Binder design against a DUF721 domain-containing protein

The target was a DUF721 domain-containing protein from Actinomycetota, possibly a single domain of it. Its site combined a helical region bearing leucines and charged residues with neighbouring strands bearing aromatic residues and lysines.

Target sequence: MKKIKDLMAQLLEEEGVQELREVLRLKDAWKDIVGERMAEKTFPYKLENGRLFVGAESHAWVQELHYQVENIKTQAREGFGLEIRQVVIKKVNVK

Starting minibinder, 85 residues: MSPEELEEEREELKEQIQIFQVHVLDFLEKHFGFLAEGEKSPEILRIMRRIYRRMLKMRRRIRELGLNYRIFRRRPEIFRDYLKN

The two are predicted to dock like this:
């Protein structure tokens, strides 16, 4: 299993590794932040200069996410000490 | 392709790479215990094969668009080697 640890280390050594770790922490708690239904169809994937990028599988979920923006900011600040200035919501292809 | 279209394609690929990296790391972290113990269920192997094939496709696309991502240049072999054992 050294090779899996090596791959993880290499992926984490890309530029922006601190923000990537914070995204992974948010992803792990995503269901608790946005609820189970939304967490199945949406995911955080990038944190850059106070901007959290959230992907959604459909335009309907993009619209639903807009109602969660202030909750996402509050939960990120209170649970993780992250100050999110903007939530950027994009429809993305999961595959 | 116009310069504007090329830059749009580059930004779209960067987004897909970021999404891919997050999903792969999340998968590896959640399954690290089983993978470290050498357990290779058919389901885990299918996912790892899909990851490997996706990495190869992204590497071609990265090169076509003139981007530079170190992990995609040299190390899809880590997944391939895991799948062989």

All structures and binding outcomes here came from computation, and none was measured. Each round made swaps in the binder and was compared with the best design so far. The swaps came in pairs, so their individual effects could only be inferred.

Round 1. Glutamate 15 to aspartate and aspartate 26 to glutamate, both in helix 1, were predicted to favor complex formation. Asp15 kept the hydrogen bond to target Tyr45 and the salt bridge to Lys90, and now nestled against that lysine. Glu26 still paired with target Lys27 and reached Leu24, despite nearing the like-charged Asp28. The new lengths may have fitted better, though the pose also shifted. Both swaps were kept.

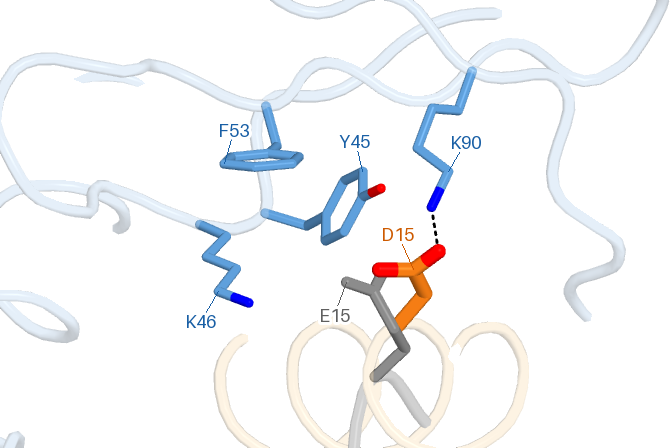
Glutamate 15 to aspartate near target Tyr45, Lys46 and Lys90, with the old side chain gray, the new one orange and target residues blue. Each close-up shows one of several predicted models, with close polar atoms joined by dashes; the text follows the consensus of the predictions, so the two can differ.

Round 2. The variant with loop swaps lysine 40 to leucine and isoleucine 71 to methionine behaved as a poorer binder in the prediction. Leu40 found target Ile4, and Met71 met Leu11. These hydrophobic contacts apparently did not offset losses elsewhere, including the hydrogen bond from binder Glu12 to target Asn93. The pair was dropped.

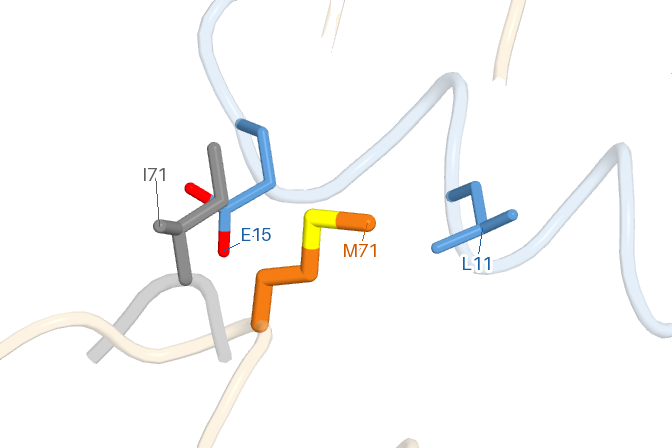
Isoleucine 71 to methionine near target Leu11 and Glu15, with the old binder laid onto the new pose.

Round 3. What leucine 35 to valine, in a loop, and methionine 48 to tyrosine, in helix 2, did to predicted binding was reduce it. Val35 still touched target Ile4, and Tyr48 joined it there, while binder Arg75 left target Leu11. The added ring may have crowded this end of the site. Neither swap was kept.

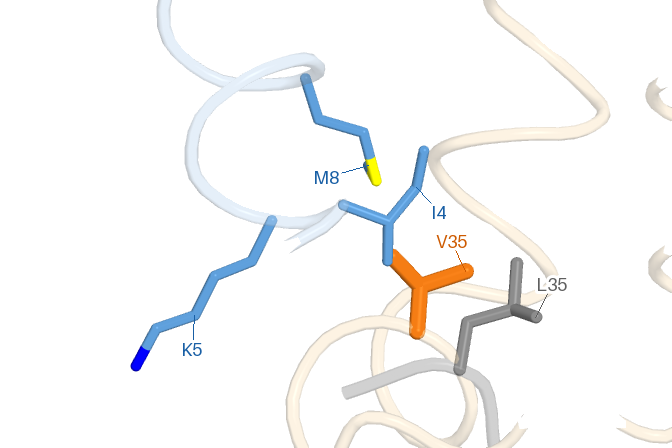
Leucine 35 to valine near target Ile4, Lys5 and Met8.

Round 4. Aspartate 15 to serine and isoleucine 19 to alanine, in helix 1: a far worse predicted binder. Ser15 lost both the hydrogen bond to target Tyr45 and the salt bridge to Lys90. Ala19 still met target Phe43 and Tyr45 but no longer reached Val92. Removing charge and hydrophobic bulk together probably loosened the hold on the strands, and the pair was discarded.

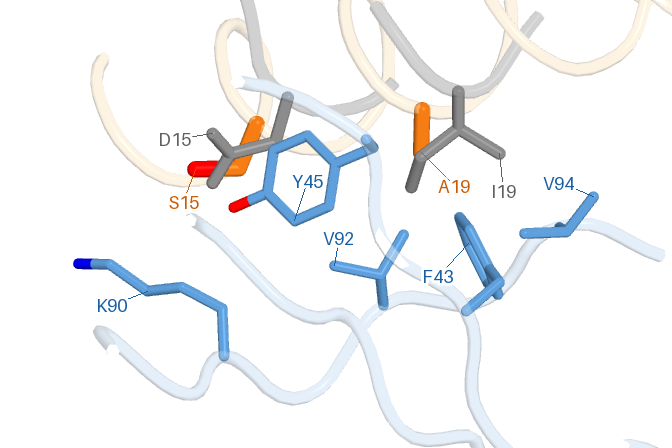
Isoleucine 19 to alanine and aspartate 15 to serine near target Phe43, Tyr45, Lys90 and Val92.

Round 5. The sequence containing leucine 25 to phenylalanine, in helix 1, and arginine 75 to tyrosine, in a loop, bound more loosely in the model. Phe25 traded target Leu20 and Arg21 for Met8, Leu11 and Leu12, while Tyr75 moved from Leu11 to Asp6, Leu7 and Gln10. The pose shifted and binder Val22 left target Tyr45, suggesting that the rings displaced helix 1. Both were dropped.

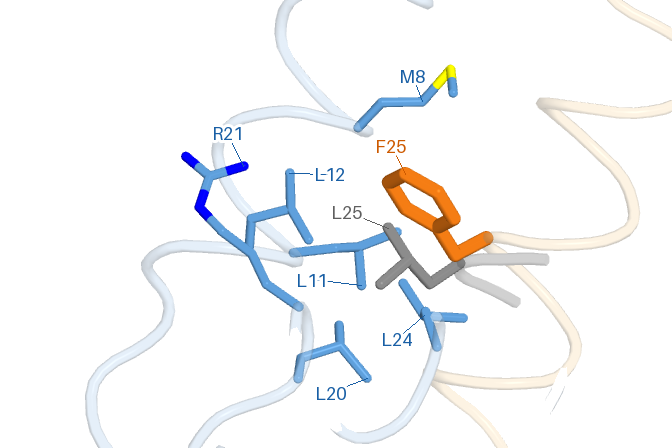
Leucine 25 to phenylalanine among target Met8, Leu11, Leu12, Leu20 and Leu24.

Round 6. Glycine 38 to glutamine and isoleucine 71 to arginine, both in loops, seemed to leave predicted complex formation about unaffected. Position 38 had no lasting contact either way. Arg71 lay against target Glu15, which isoleucine had only grazed, but formed no salt bridge despite the opposite charge. Neither was adopted.

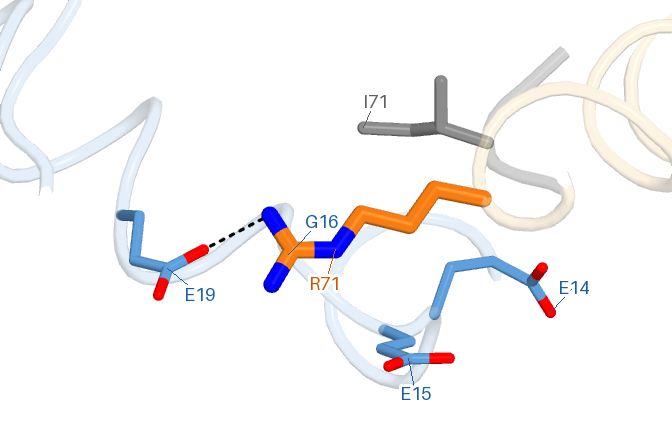
Isoleucine 71 to arginine near target Glu14 and Glu15.

Round 7. The variant with glutamine 18 to methionine and valine 22 to threonine, in helix 1, behaved as a severely compromised binder in the prediction. Gln18 had touched target Tyr45 and Lys46 and hydrogen-bonded to the Tyr45 backbone, while Val22 had rested on Val23 and Tyr45. A hydroxyl may have suited that nonpolar spot poorly, but the variant could not be placed reliably, so its contacts offered no explanation. It was discarded.

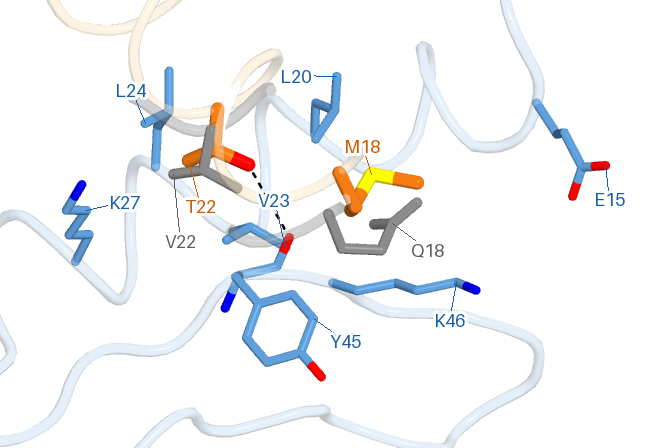
Valine 22 to threonine and glutamine 18 to methionine near target Val23, Tyr45 and Lys46.

Round 8. What glutamine 18 to leucine, in helix 1, and tyrosine 82 to isoleucine, in helix 3, did to modelled binding was reduce it sharply. Leu18 touched target Lys46 but lost all contact with Tyr45, perhaps because its branched side chain fitted badly there. Ile82 kept target Ile4 and added Lys3, though losing the ring may also have mattered. Both were dropped.

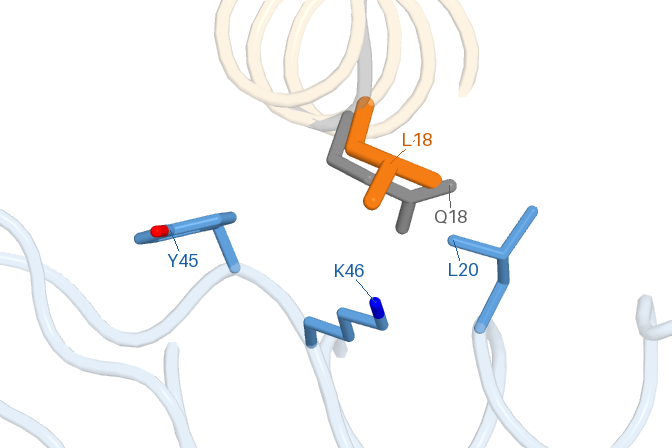
Glutamine 18 to leucine near target Leu20, Tyr45 and Lys46.

Round 9. Glutamate 26 to aspartate and leucine 28 to phenylalanine, in helix 1: a worse predicted binder. Asp26 kept the salt bridge to target Lys27 but lost Leu24, and Phe28 touched target Leu7 as well as Met8. The pose shifted and binder Asp15 lost its hydrogen bond to target Tyr45, a plausible cost. Neither swap was kept.

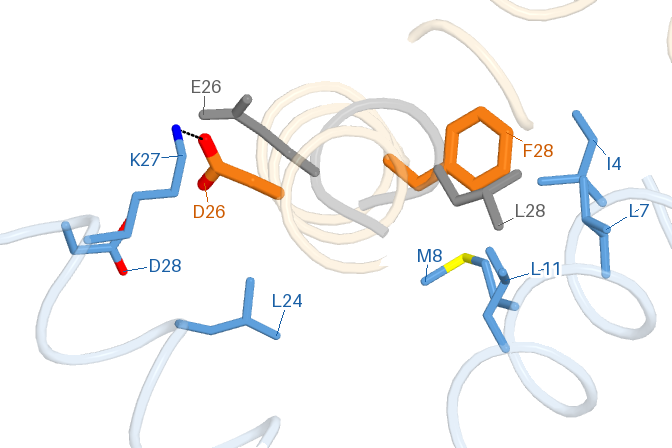
Glutamate 26 to aspartate and leucine 28 to phenylalanine near target Leu7, Met8, Leu24 and Lys27.

Round 10. The sequence containing glutamate 29 to leucine, in helix 1, and arginine 75 to histidine, in a loop, bound with about unchanged tightness in the model. Position 29 moved from target Leu24 to Leu12, and His75 preserved the contact with Leu11. Exchanging one leucine contact for another apparently gained nothing, and the pair was not adopted.

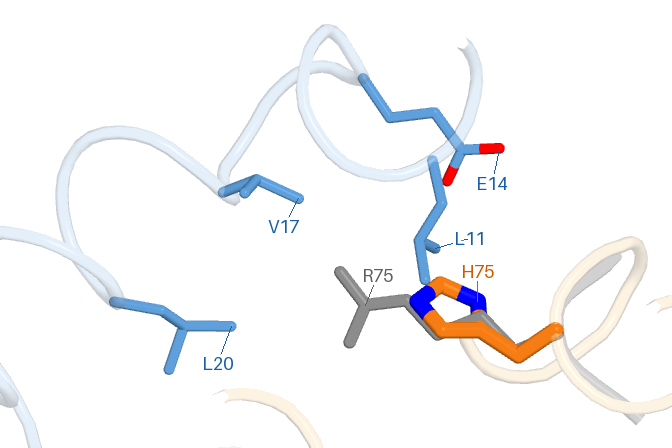
Arginine 75 to histidine near target Leu11 and Glu14.

Round 11. Glutamate 26 to glutamine, in helix 1, and leucine 35 to glutamine, in a loop, were predicted to disfavor complex formation. Gln26 hydrogen-bonded to target Lys27 and Asp28, Gln35 lost target Ile4, and the pose shifted. Neutralizing position 26 removed the repulsion from Asp28 but also the Lys27 salt bridge, which may have been worth more. Both were dropped.

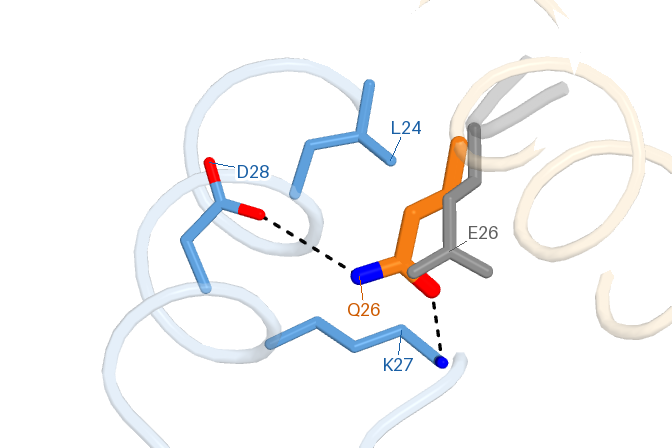
Glutamate 26 to glutamine near target Leu24, Lys27 and Asp28.

Round 12. The variant with loop swaps alanine 36 to glutamate and arginine 74 to methionine behaved as an improved binder in the prediction. Ala36 had only brushed target Ile4, and Glu36 made no lasting contact. Arg74 had skimmed target Glu14, whereas Met74 settled against Leu11, and binder Arg73, Arg75 and Ile78 gained contacts nearby. A flexible nonpolar side chain probably seated this loop better on the target helix. Both swaps were kept.

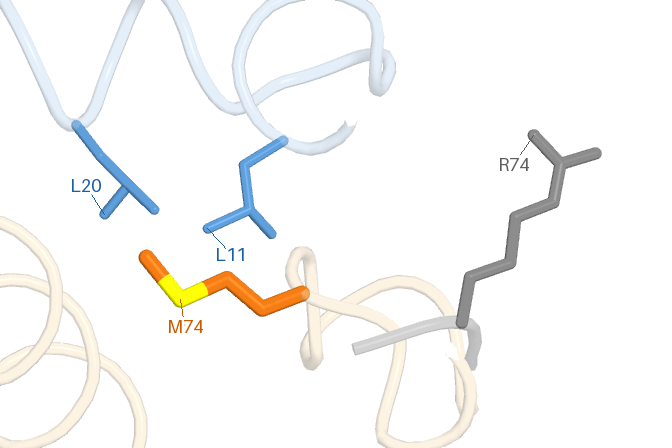
Arginine 74 to methionine near target Leu11 and Leu20, with the old binder laid onto the new pose.

Round 13. What aspartate 15 to glycine and glutamate 26 to alanine, in helix 1, did to predicted binding was reduce it greatly. Neither new residue held any contact, so the salt bridges to target Lys90 and Lys27 vanished and the pose shifted. Those two charges had probably held the helix in register, and glycine may also have weakened the helix itself. The pair was discarded.

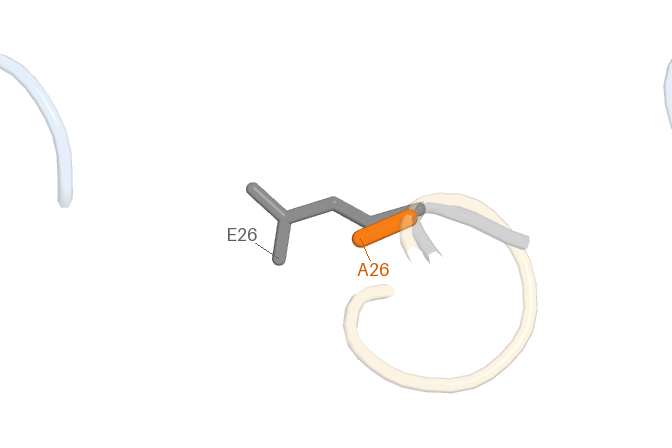
Glutamate 26 to alanine, with the old binder laid onto the new pose and no target residue close enough to draw.

Round 14. Glutamate 26 to tryptophan, in helix 1, and lysine 40 to isoleucine, in a loop: a worse predicted binder. Trp26 leaned on target Lys27 and hydrogen-bonded to Asp28, and Ile40 reached target Ile4. These gains apparently could not replace two lost salt bridges, from position 26 to target Lys27 and from binder Glu29 to target Arg21. Both swaps were dropped.

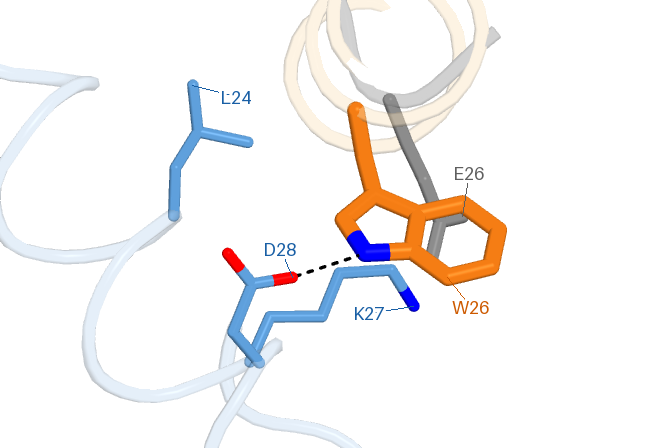
Glutamate 26 to tryptophan near target Leu24, Lys27 and Asp28.

Round 15. The sequence containing glutamine 16 to glutamate and glutamine 18 to alanine, in helix 1, bound more tightly in the model. It gave up hydrogen bonds to the backbones of target Asn93 and Tyr45, but Ala18 still touched Tyr45 and Lys46. Binder Asp15 regained close contact with target Lys90, and binder Ile19 reached target Val94. The small, helix-favoring alanine may have let the helix sit closer. Both swaps were kept.

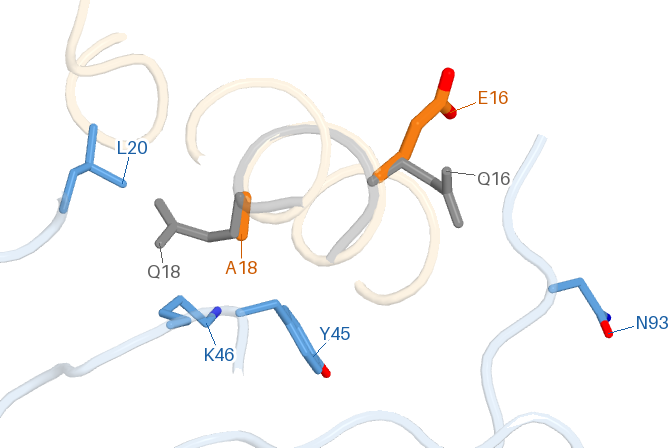
Glutamine 18 to alanine and glutamine 16 to glutamate near target Tyr45, Lys46 and Asn93.

Round 16. Leucine 35 to valine and arginine 70 to lysine, both in loops, seemed to leave predicted complex formation essentially unaffected. Val35 lost a faint contact with target Ile4 and Lys5. Lys70 formed a new salt bridge to target Glu15, perhaps too exposed to water to add much. Neither was adopted.

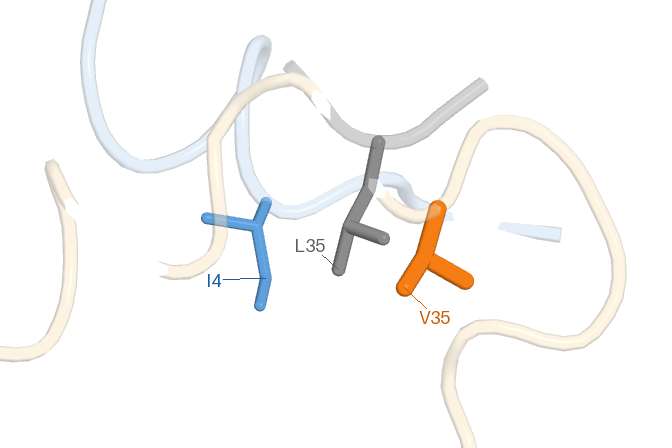
Leucine 35 to valine near target Ile4.

The best design overall came from round 15 and carried Asp15, Glu16, Ala18, Glu26, Glu36 and Met74. It was predicted to bind far better than the start, with a confidently modelled interface.

Final sequence: MSPEELEEEREELKDEIAIFQVHVLEFLEKHFGFLEEGEKSPEILRIMRRIYRRMLKMRRRIRELGLNYRIFRMRPEIFRDYLKN

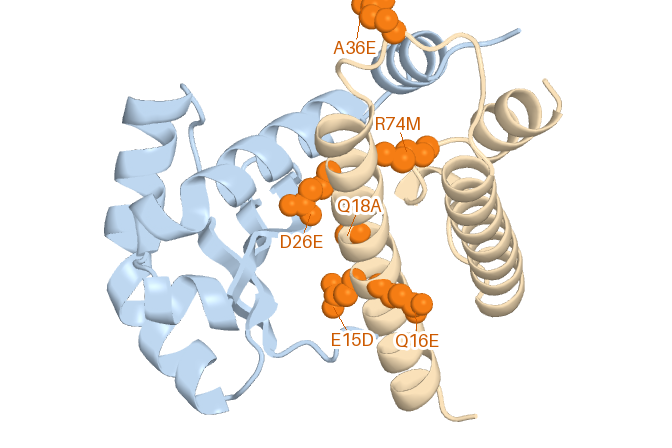
The final complex, with the target pale blue, the binder pale orange and side chains that differ from the start as orange spheres.

The predictions favored a binder whose first helix carried acids at both ends of a nonpolar face. Asp15 engaged target Tyr45 and Lys90, Glu26 paired with target Lys27, and the more tolerant position 29 bridged to target Arg21 and Arg25. Between them, small Ala18 and branched Ile19 and Val22 surrounded target Tyr45, while Leu25 covered target Leu20 and Leu24. Binder Leu28, Phe32, Met74, Ile78, Phe79 and Tyr82 supplied nonpolar cover for the target's Ile4, Leu7, Met8 and Leu11.

Although no swap was tested alone, the predictions argued against removing the charge at binder position 15 or 26, shrinking Ile19, placing leucine or methionine at 18, making position 22 polar, or putting phenylalanine at 25 or 28. Added hydrophobic contacts with target Ile4 from binder positions 40 and 48 also appeared only in designs predicted to bind less well.